# Fitting an antibody to a patchwork of loops and charges

How does an antibody grip a surface where greasy and charged side chains sit side by side? This site on the probable Fe(2+)-trafficking protein is made largely of loops, with prolines and methionines among acidic, basic and polar residues. Covering the nonpolar groups is generally favorable, but any polar neighbor stripped of water needs a new partner.

The binder is an antibody Fv. All structures here are computed, and each outcome comes from comparing modelled interfaces rather than from measurement.

Target sequence: MSRTVNCRKFKQELEGLDFPPMPGAKGQDIFENVSKKAWQEWLSHQTMLINEKHLNMMDLTDRTYLNQQMDKFLSGEEYDQAEGYVAPEK

Starting design: VH: QVQLVQSGAEVKKPGASVKVSCKAFGYNFIADNIHWVRQAPGQGLEWVGWIFPRDGQTKYAQKFQGRVTMTRDTSISTAYMELSRLRSDDTAVYYCARTPNIYDGNFDVVWGQGTMVTVSS VL: DIQMTQSPSSVSASVGDRVTIACRASQDIDGYLNWYQQRPGKAPQLLIYAANRLASGVPSRFSGSGSGTDFTLTINSLQPEDFATYYCQQIHSFSKTFGGGTKLEIK

This is the structural model for those sequences.
């Protein structure tokens, strides 16, 4: 059995996560408002950011940066690209 | 499978230094943090510090600032902890532990077997 | 550094009992708390991460709860193999400090 959420990123009802993906209020917000699909896409993007920018989740500054990028990604706002990715010019 | 194998027991005199190694197997060594934790006989766990092997970034517990150095050699997937100006109260088992750098459903902490460091005159 | 205070320091209980161990942080750690089990002569093992998530292979009789500064580890229906020392650890700040430990003894 799966639950659905009105996904913030995709603006439609989609399968939700089985439990909050991280601790605290942020985890609960994601659990309630972000689809499994959007979360899985974020995890892929997070991996690229960590590897390309050499981020360390044990470093509070880096963790704060990643949380900010996560919020932008999951809301559909502009987010940072991984180093070595070159988006087409305007 | 993920495994950490540490160097053997050490006996040192006060004022000396000790360097403990921790060799990693079964995962991408540069992707995850290595923590060092010690435990004096009959006592609790005490966090010493961590190293991020990708770039060598470190953080040390305030108690150990100035006496501990953590390094790594990525070509052999090995982390090191060196503690200088040893005192008798540094006698402990020293553990390395790997923590994932990605917070997901596969989160696990894997511990080395421990290295006994005895400091006595 | 964030101080982690664990209570009780030891507890005696019988097989089948319910045991609760408390851990308090000196400041808000936003649920970034791990629980470890350490058997005599062995390295610690992760039991609970993110305050309430069971690590792989951990029996469902273990559970974690709490947020902010106050956290608990509960063992339902205590088994003989649960005889060990339990530690909490915060991973919120740069320093990854441990609680003082709780030794669980089986009567």
């Amino acid at each position: 059995m799966s639950r659905t959420v009105n996904c913030r990123k995709f603006k439609q009802e989609l399968e939700g996560l089985d439990f909050p993906p991280m601790p605290g209020a942020k985890g609960q917000d994601i659990f309630e408002n972000v689809s499994k699909k959007a979360w899985q896409e974020w995890l892929s993007h997070q991996t690229m950011l960590i590897n390309e920018k050499h981020l360390n989740m044990m470093d509070l500054t880096d963790r704060t940066y990643l949380n900010q990028q996560m919020d932008k990604f999951l809301s559909g706002e502009e987010y940072d690209q991984a180093e070595g990715y070159v988006a087409p010019e305007k | 499978q993920v495994q950490l194998v540490q160097s053997g027991a050490e006996v040192k005199k006060p004022g000396a230094s000790v360097k403990v190694s921790c060799k990693a197997f079964g995962y991408n060594f540069i992707a995850d943090n290595i923590h060092w934790v010690r435990q004096a006989p009959g006592q609790g766990l005490e966090w010493v510090g961590w190293i991020f092997p990708r770039d060598g970034q470190t953080k040390y517990a305030q108690k150990f600032q100035g006496r501990v150095t953590m390094t790594r050699d990525t070509s052999i997937s090995t982390a090191y902890m060196e503690l200088s100006r040893l005192r008798s109260d540094d006698t402990a088992v020293y553990y390395c532990a790997r923590t994932p750098n990605i917070y997901d459903g596969n989160f696990d902490v894997v511990w080395g077997q421990g290295t006994m460091v005895t400091v006595s005159s | 550094d964030i101080q982690m205070t664990q209570s009780p320091s030891s507890v005696s209980a019988s097989v089948g009992d319910r045991v609760t161990i408390a851990c308090r942080a000196s400041q808000d750690i936003d649920g970034y708390l791990n629980w470890y089990q350490q058997r005599p002569g062995k390295a610690p093992q992760l039991l609970i991460y993110a305050a309430n998530r069971l690590a792989s292979g951990v029996p469902s009789r273990f559970s974690g709860s709490g947020s902010g500064t106050d956290f608990t580890l509960t063992i339902n229906s205590l088994q003989p193999e649960d005889f060990a020392t339990y530690y909490c650890q915060q991973i919120h700040s740069f320093s990854k400090t441990f609680g003082g430990g709780t030794k669980l003894e089986i009567k």

Heavy and light chain residues carry the prefixes H: and L:, while target residues have none. Numbering runs sequentially along each chain rather than following an antibody scheme. Each step makes one mutation in the incumbent, the best design so far.

## Step 1. What does L:D30Y do in CDR-L1?

Prediction: The variant underperforms in silico, so the starting design stays. L:Asp30 only grazes the target's Pro23, Gly24 and Ala25. With tyrosine there, the complex cannot be modelled with confidence, so contacts cannot explain the loss.

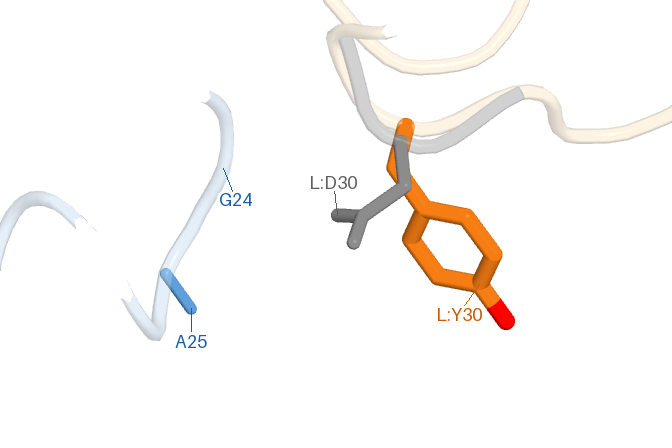
L:D30Y, overlaid on the earlier design's pose near Gly24 and Ala25, with the old side chain gray, the new one orange and target residues blue. Only one of the repeated predictions is pictured each time, with dashes for its possible hydrogen bonds; only those that persist from model to model count as bonds in the text.

## Step 2. How does L:H92E fare beside a target arginine?

Prediction: It ties with the incumbent and is not kept. L:His92 in CDR-L3 hydrogen bonds to Arg63 through its own backbone, and glutamate does the same. Elsewhere, L:Tyr32 loses its packing against Arg63 and L:Lys96 its hydrogen bond to the Met58 backbone, with no evident net cost.

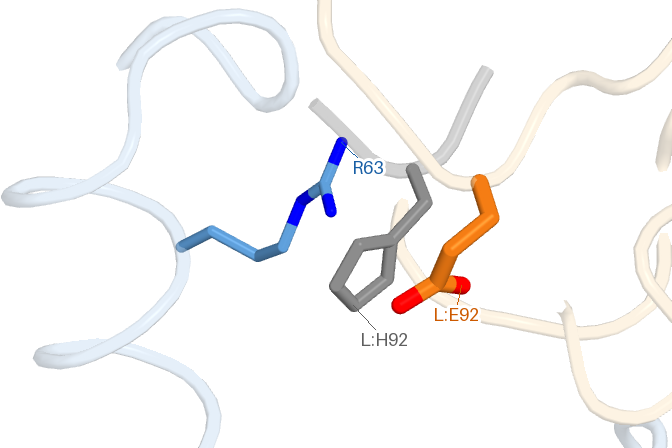
L:H92E beside the target's Arg63.

## Step 3. What happens when L:G31E adds a side chain?

Prediction: This mutation is expected to hurt and is dropped. L:Gly31 in CDR-L1 makes only glancing contact with Pro23. Glycine's small size or backbone freedom may matter here, but the variant has no reliable pose against which to check that idea.

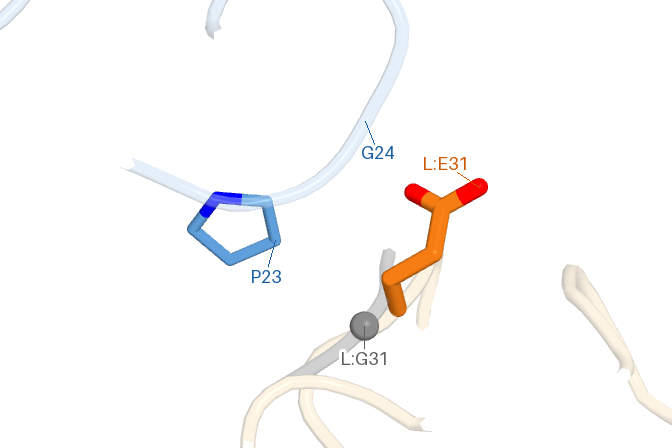
L:G31E with the target's Pro23 and Gly24.

## Step 4. Does a shorter acid, L:H92D, behave differently?

Prediction: The result is again level, and histidine stays. Aspartate keeps the backbone hydrogen bond to Arg63 and adds a salt bridge with it. Meanwhile H:Asn101 stops packing against Asn56, and L:Lys96 loses its bond to the Met58 backbone. Those losses may offset the new ion pair.

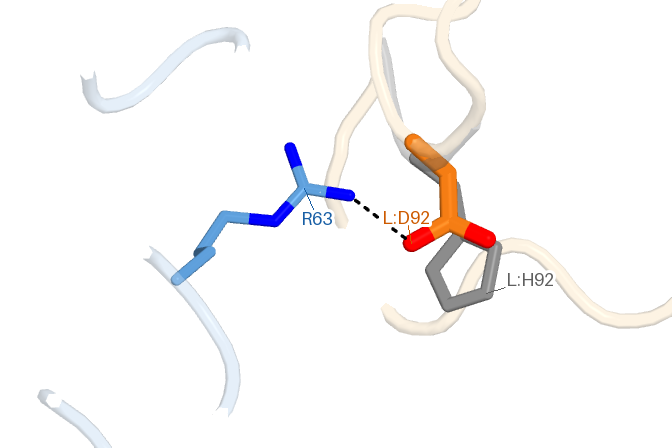
L:H92D beside the target's Arg63.

## Step 5. What comes of trimming CDR-H2 with H:R54S?

Prediction: Little change is expected, and the incumbent holds. H:Arg54 hydrogen bonds to Asn51 and rests against the target's His54, whereas serine merely brushes that histidine. The arginine's contacts appear to contribute little.

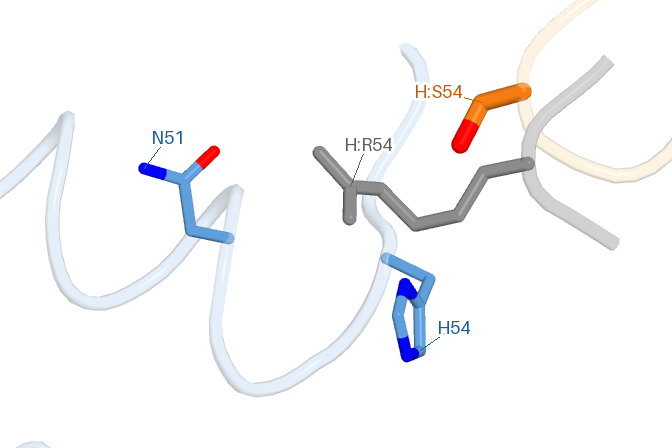
H:R54S with the target's Asn51 and His54.

## Step 6. What does reversing a charge with H:D55K do?

Prediction: The variant outperforms in silico and becomes the incumbent. H:Asp55 in CDR-H2 hardly reaches the target's His54. Lysine packs against that residue, hydrogen bonds to its backbone and forms a salt bridge with Asp62. Both length and charge probably help, since lysine offers a hydrocarbon stem for packing and a positive tip for the acid.

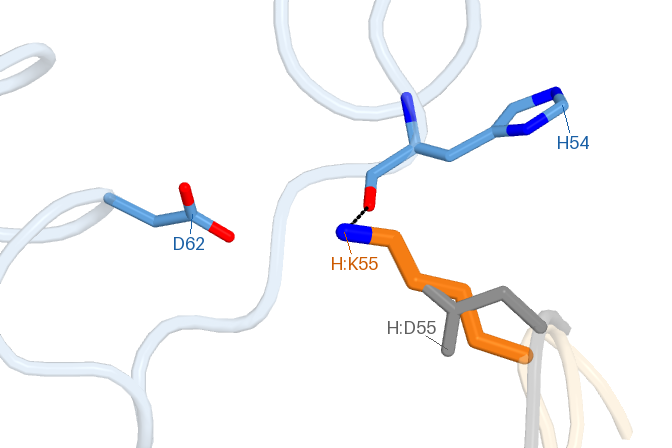
H:D55K with the target's His54 and Asp62.

## Step 7. How does L:D30Y fare in the new incumbent?

Prediction: This time it is about neutral, and it is not kept. L:Asp30 skims Pro23 and Gly24, while tyrosine finds no consistent partner. L:Ala50 also loses its packing against Pro23, as does L:Arg53 against Phe19. The contacts do not explain the difference from step 1, but a mutation's effect can depend on the design that receives it.

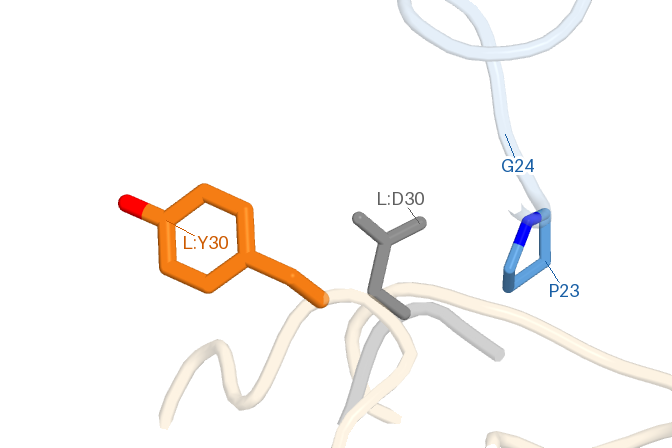
L:D30Y near the target's Pro23 and Gly24.

## Step 8. What if L:F94E trades a ring for an acid?

Prediction: This is a better predicted binder, and the mutation carries forward. L:Phe94 in CDR-L3 lies against Asp59 and Leu60. Glutamate keeps the Leu60 packing and gains a hydrogen bond to that residue's backbone. It also puts a negative charge near Asp59, but the polar fit to the loop seems to outweigh the repulsion.

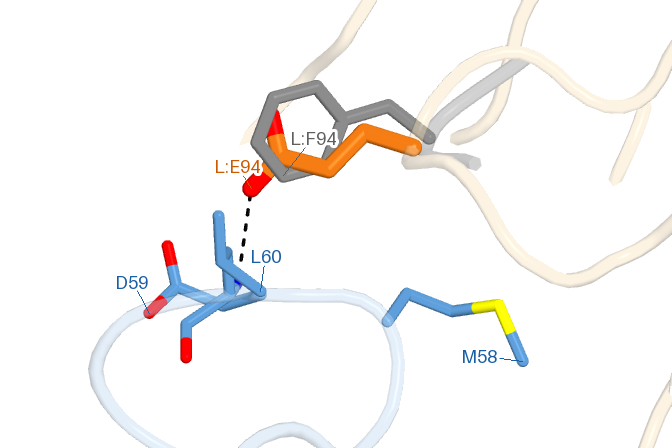
L:F94E with the target's Met58, Asp59 and Leu60.

## Step 9. How does the extra bulk of L:A50M play out?

Prediction: It neither helps nor hurts in silico, so alanine remains. L:Ala50 in CDR-L2 sits against Pro23, which the larger methionine only grazes. L:Glu94 also loses its hydrogen bond to the Leu60 backbone, suggesting that this bond alone does not account for step 8.

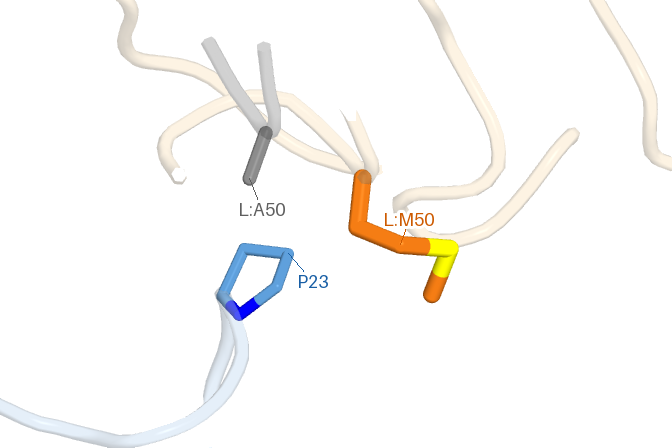
L:A50M beside the target's Pro23.

## Step 10. What does H:T99I change in CDR-H3?

Prediction: The variant matches the incumbent and is set aside. Threonine and isoleucine both make scant contact with Met58, but the surroundings shift. H:Ile102 gains packing against Pro23 while losing it against Thr47, H:Tyr103 meets Arg63, and L:Glu94 meets Asp59. Hydrogen bonds from H:Asn33 to Asn56 and from H:Asn101 to the Leu55 backbone disappear. The gains and losses may roughly cancel.

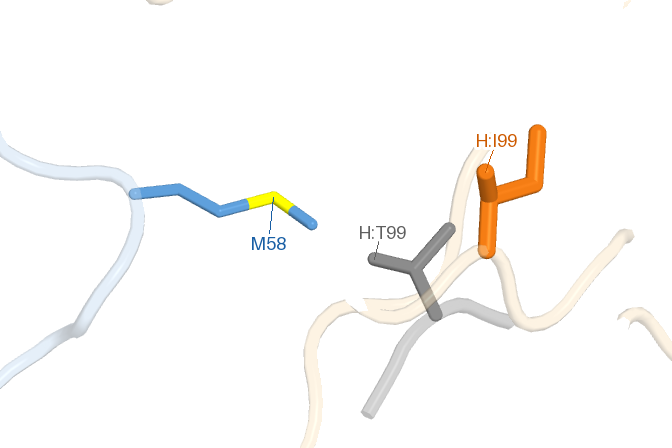
H:T99I beside the target's Met58.

## Step 11. What happens when L:K96V removes a charge?

Prediction: The mutation is expected to help, and it joins the incumbent. L:Lys96 in CDR-L3 packs against Met58 but holds its positive charge near Arg63. Valine only brushes Met58. Elsewhere, L:Glu94 gains packing against Asp59 and H:Asn33 loses it against Met58. With direct contact reduced, relief of charge repulsion is a plausible reason for the gain.

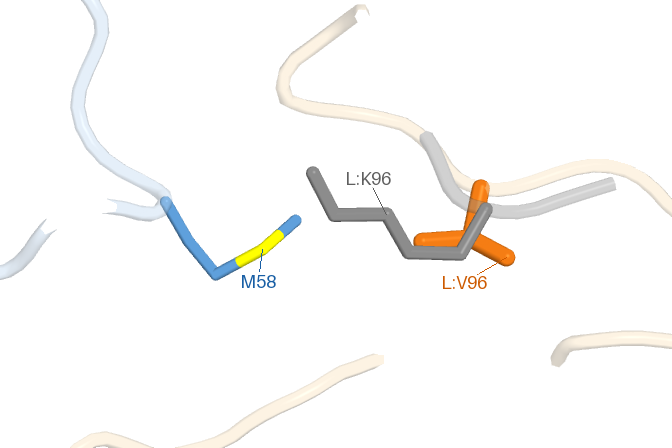
L:K96V beside the target's Met58.

## Step 12. What does bringing back a ring with L:E94Y do?

Prediction: Tyrosine gives a poorer predicted binder, so glutamate stays. The ring spreads across Met58, Asp59, Leu60 and Arg63, but the hydrogen bond to the Leu60 backbone goes, and H:His35 no longer packs against Met58. Glutamate has now beaten both phenylalanine and tyrosine, suggesting that polar fit matters more here than broad coverage.

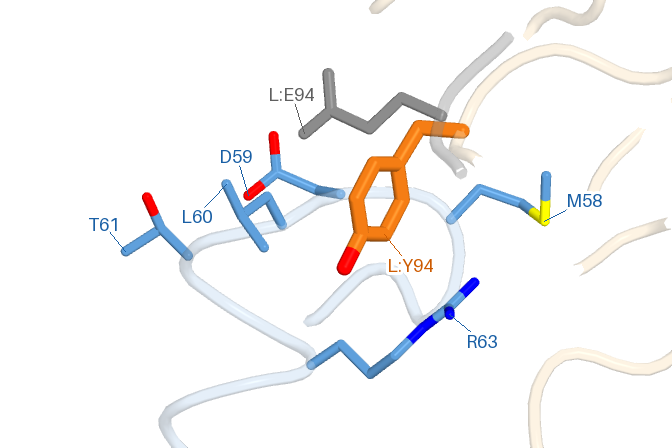
L:E94Y with the target's Met58, Asp59, Leu60, Thr61 and Arg63.

## Step 13. How does the neutral amide of H:R54N compare?

Prediction: It comes out even and is not adopted. In this incumbent, H:Arg54 simply packs against the target's His54. Asparagine does so too and adds a hydrogen bond to it, while H:Lys55 loses its packing there. As in step 5, the position looks tolerant.

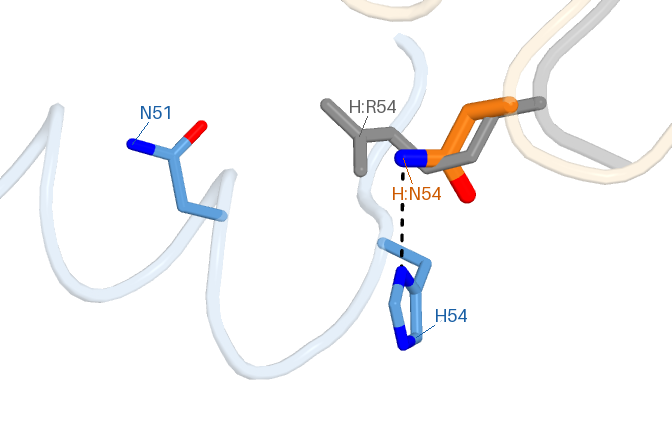
H:R54N with the target's Asn51 and His54.

## Step 14. Does the hydroxyl added by L:A50S matter?

Prediction: No real difference emerges, and the incumbent stands. Serine rests against Pro23 just as alanine does, so either small side chain appears to serve.

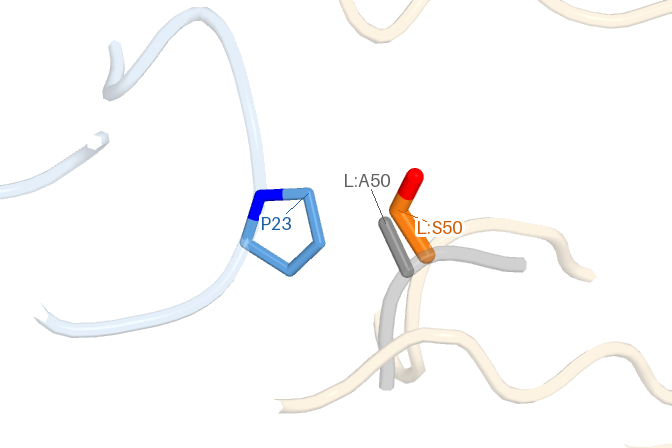
L:A50S beside the target's Pro23.

## Step 15. What if H:I102N makes a CDR-H3 contact polar?

Prediction: Modelled binding is about the same, and isoleucine is retained. H:Ile102 packs against Ile50, while asparagine only skims Gln46, Ile50 and Met57. The nonpolar pairing looks well matched, yet it seems to carry little of the interface.

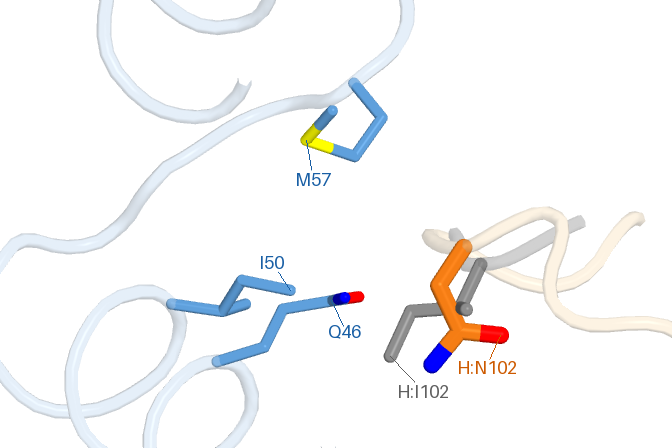
H:I102N with the target's Gln46, Ile50 and Met57.

## Step 16. What does neutralizing an acid with L:D30N do?

Prediction: The variant performs on par in silico and is not kept. L:Asp30 lightly touches Pro23, Gly24 and Ala25, and asparagine is similarly loose against Pro23 and Gly24. A negative charge appears unnecessary at this fringe position.

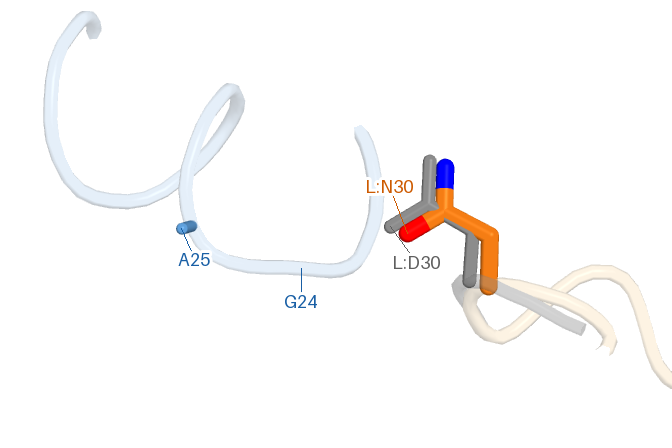
L:D30N near the target's Gly24 and Ala25.

## Step 17. How does CDR-H1 respond to H:N33Y?

Prediction: The variant underperforms by a wide margin in silico and is rejected. H:Asn33 hydrogen bonds to Asn56. Tyrosine gives up that bond and packs against Met58, which loses its packing with H:His35. The same bond vanishes in step 10 without a net penalty, so crowding by the ring around Met58 probably contributes to this large drop.

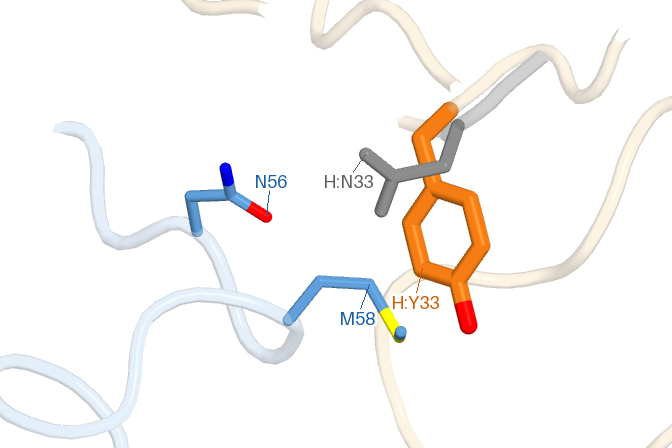
H:N33Y with the target's Asn56 and Met58.

## The design that ranks highest

The best design is the incumbent from step 11, carrying H:D55K, L:F94E and L:K96V. It is a far better predicted binder than the start, and its interface is modelled with confidence.

Final design: VH: QVQLVQSGAEVKKPGASVKVSCKAFGYNFIADNIHWVRQAPGQGLEWVGWIFPRKGQTKYAQKFQGRVTMTRDTSISTAYMELSRLRSDDTAVYYCARTPNIYDGNFDVVWGQGTMVTVSS VL: DIQMTQSPSSVSASVGDRVTIACRASQDIDGYLNWYQQRPGKAPQLLIYAANRLASGVPSRFSGSGSGTDFTLTINSLQPEDFATYYCQQIHSESVTFGGGTKLEIK

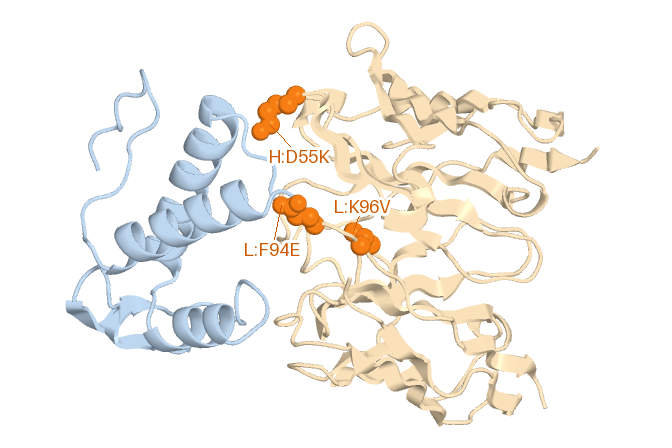
The whole final complex, with the target pale blue, the binder pale orange and the side chains changed by H:D55K, L:F94E and L:K96V as orange spheres.

## What this target wants from a binder

The modelled interface centers on the target stretch from His54 to Arg63. H:His35 and H:Trp50 pack against Met58, and H:Phe52 covers Leu55 and Asn56. Amides supply hydrogen bonds: H:Asn33 to Asn56, H:Gln57 to Asn56 and Asp59, and H:Asn101 to the backbone of Leu55 and Met57. On the target's proline-rich loop, H:Tyr103, L:Tyr32 and L:Ala50 gather around Pro23, while L:Arg53 lies against Phe19. Most of these binder positions are never mutated here, so their importance is inferred from the structure.

The predictions favor a long, positive side chain at H:55 that reaches the target's His54 and Asp62, glutamate at L:94 beside the Leu60 backbone, and a compact, uncharged residue such as valine at L:96. They also favor keeping the small amide at H:33 and, for less clear reasons, glycine at L:31. Positions H:54, H:99, H:102, L:50 and L:92 accept the substitutions tried without gaining from them.

Above all, the predictions argue against tyrosine at H:33. They also disfavor aromatic rings at L:94, a positive charge at L:96 next to Arg63, and glutamate at L:31, while tyrosine at L:30 is neutral at best. On this surface, matching the local charge and offering partners to the loop backbone appear to count for more than adding bulk.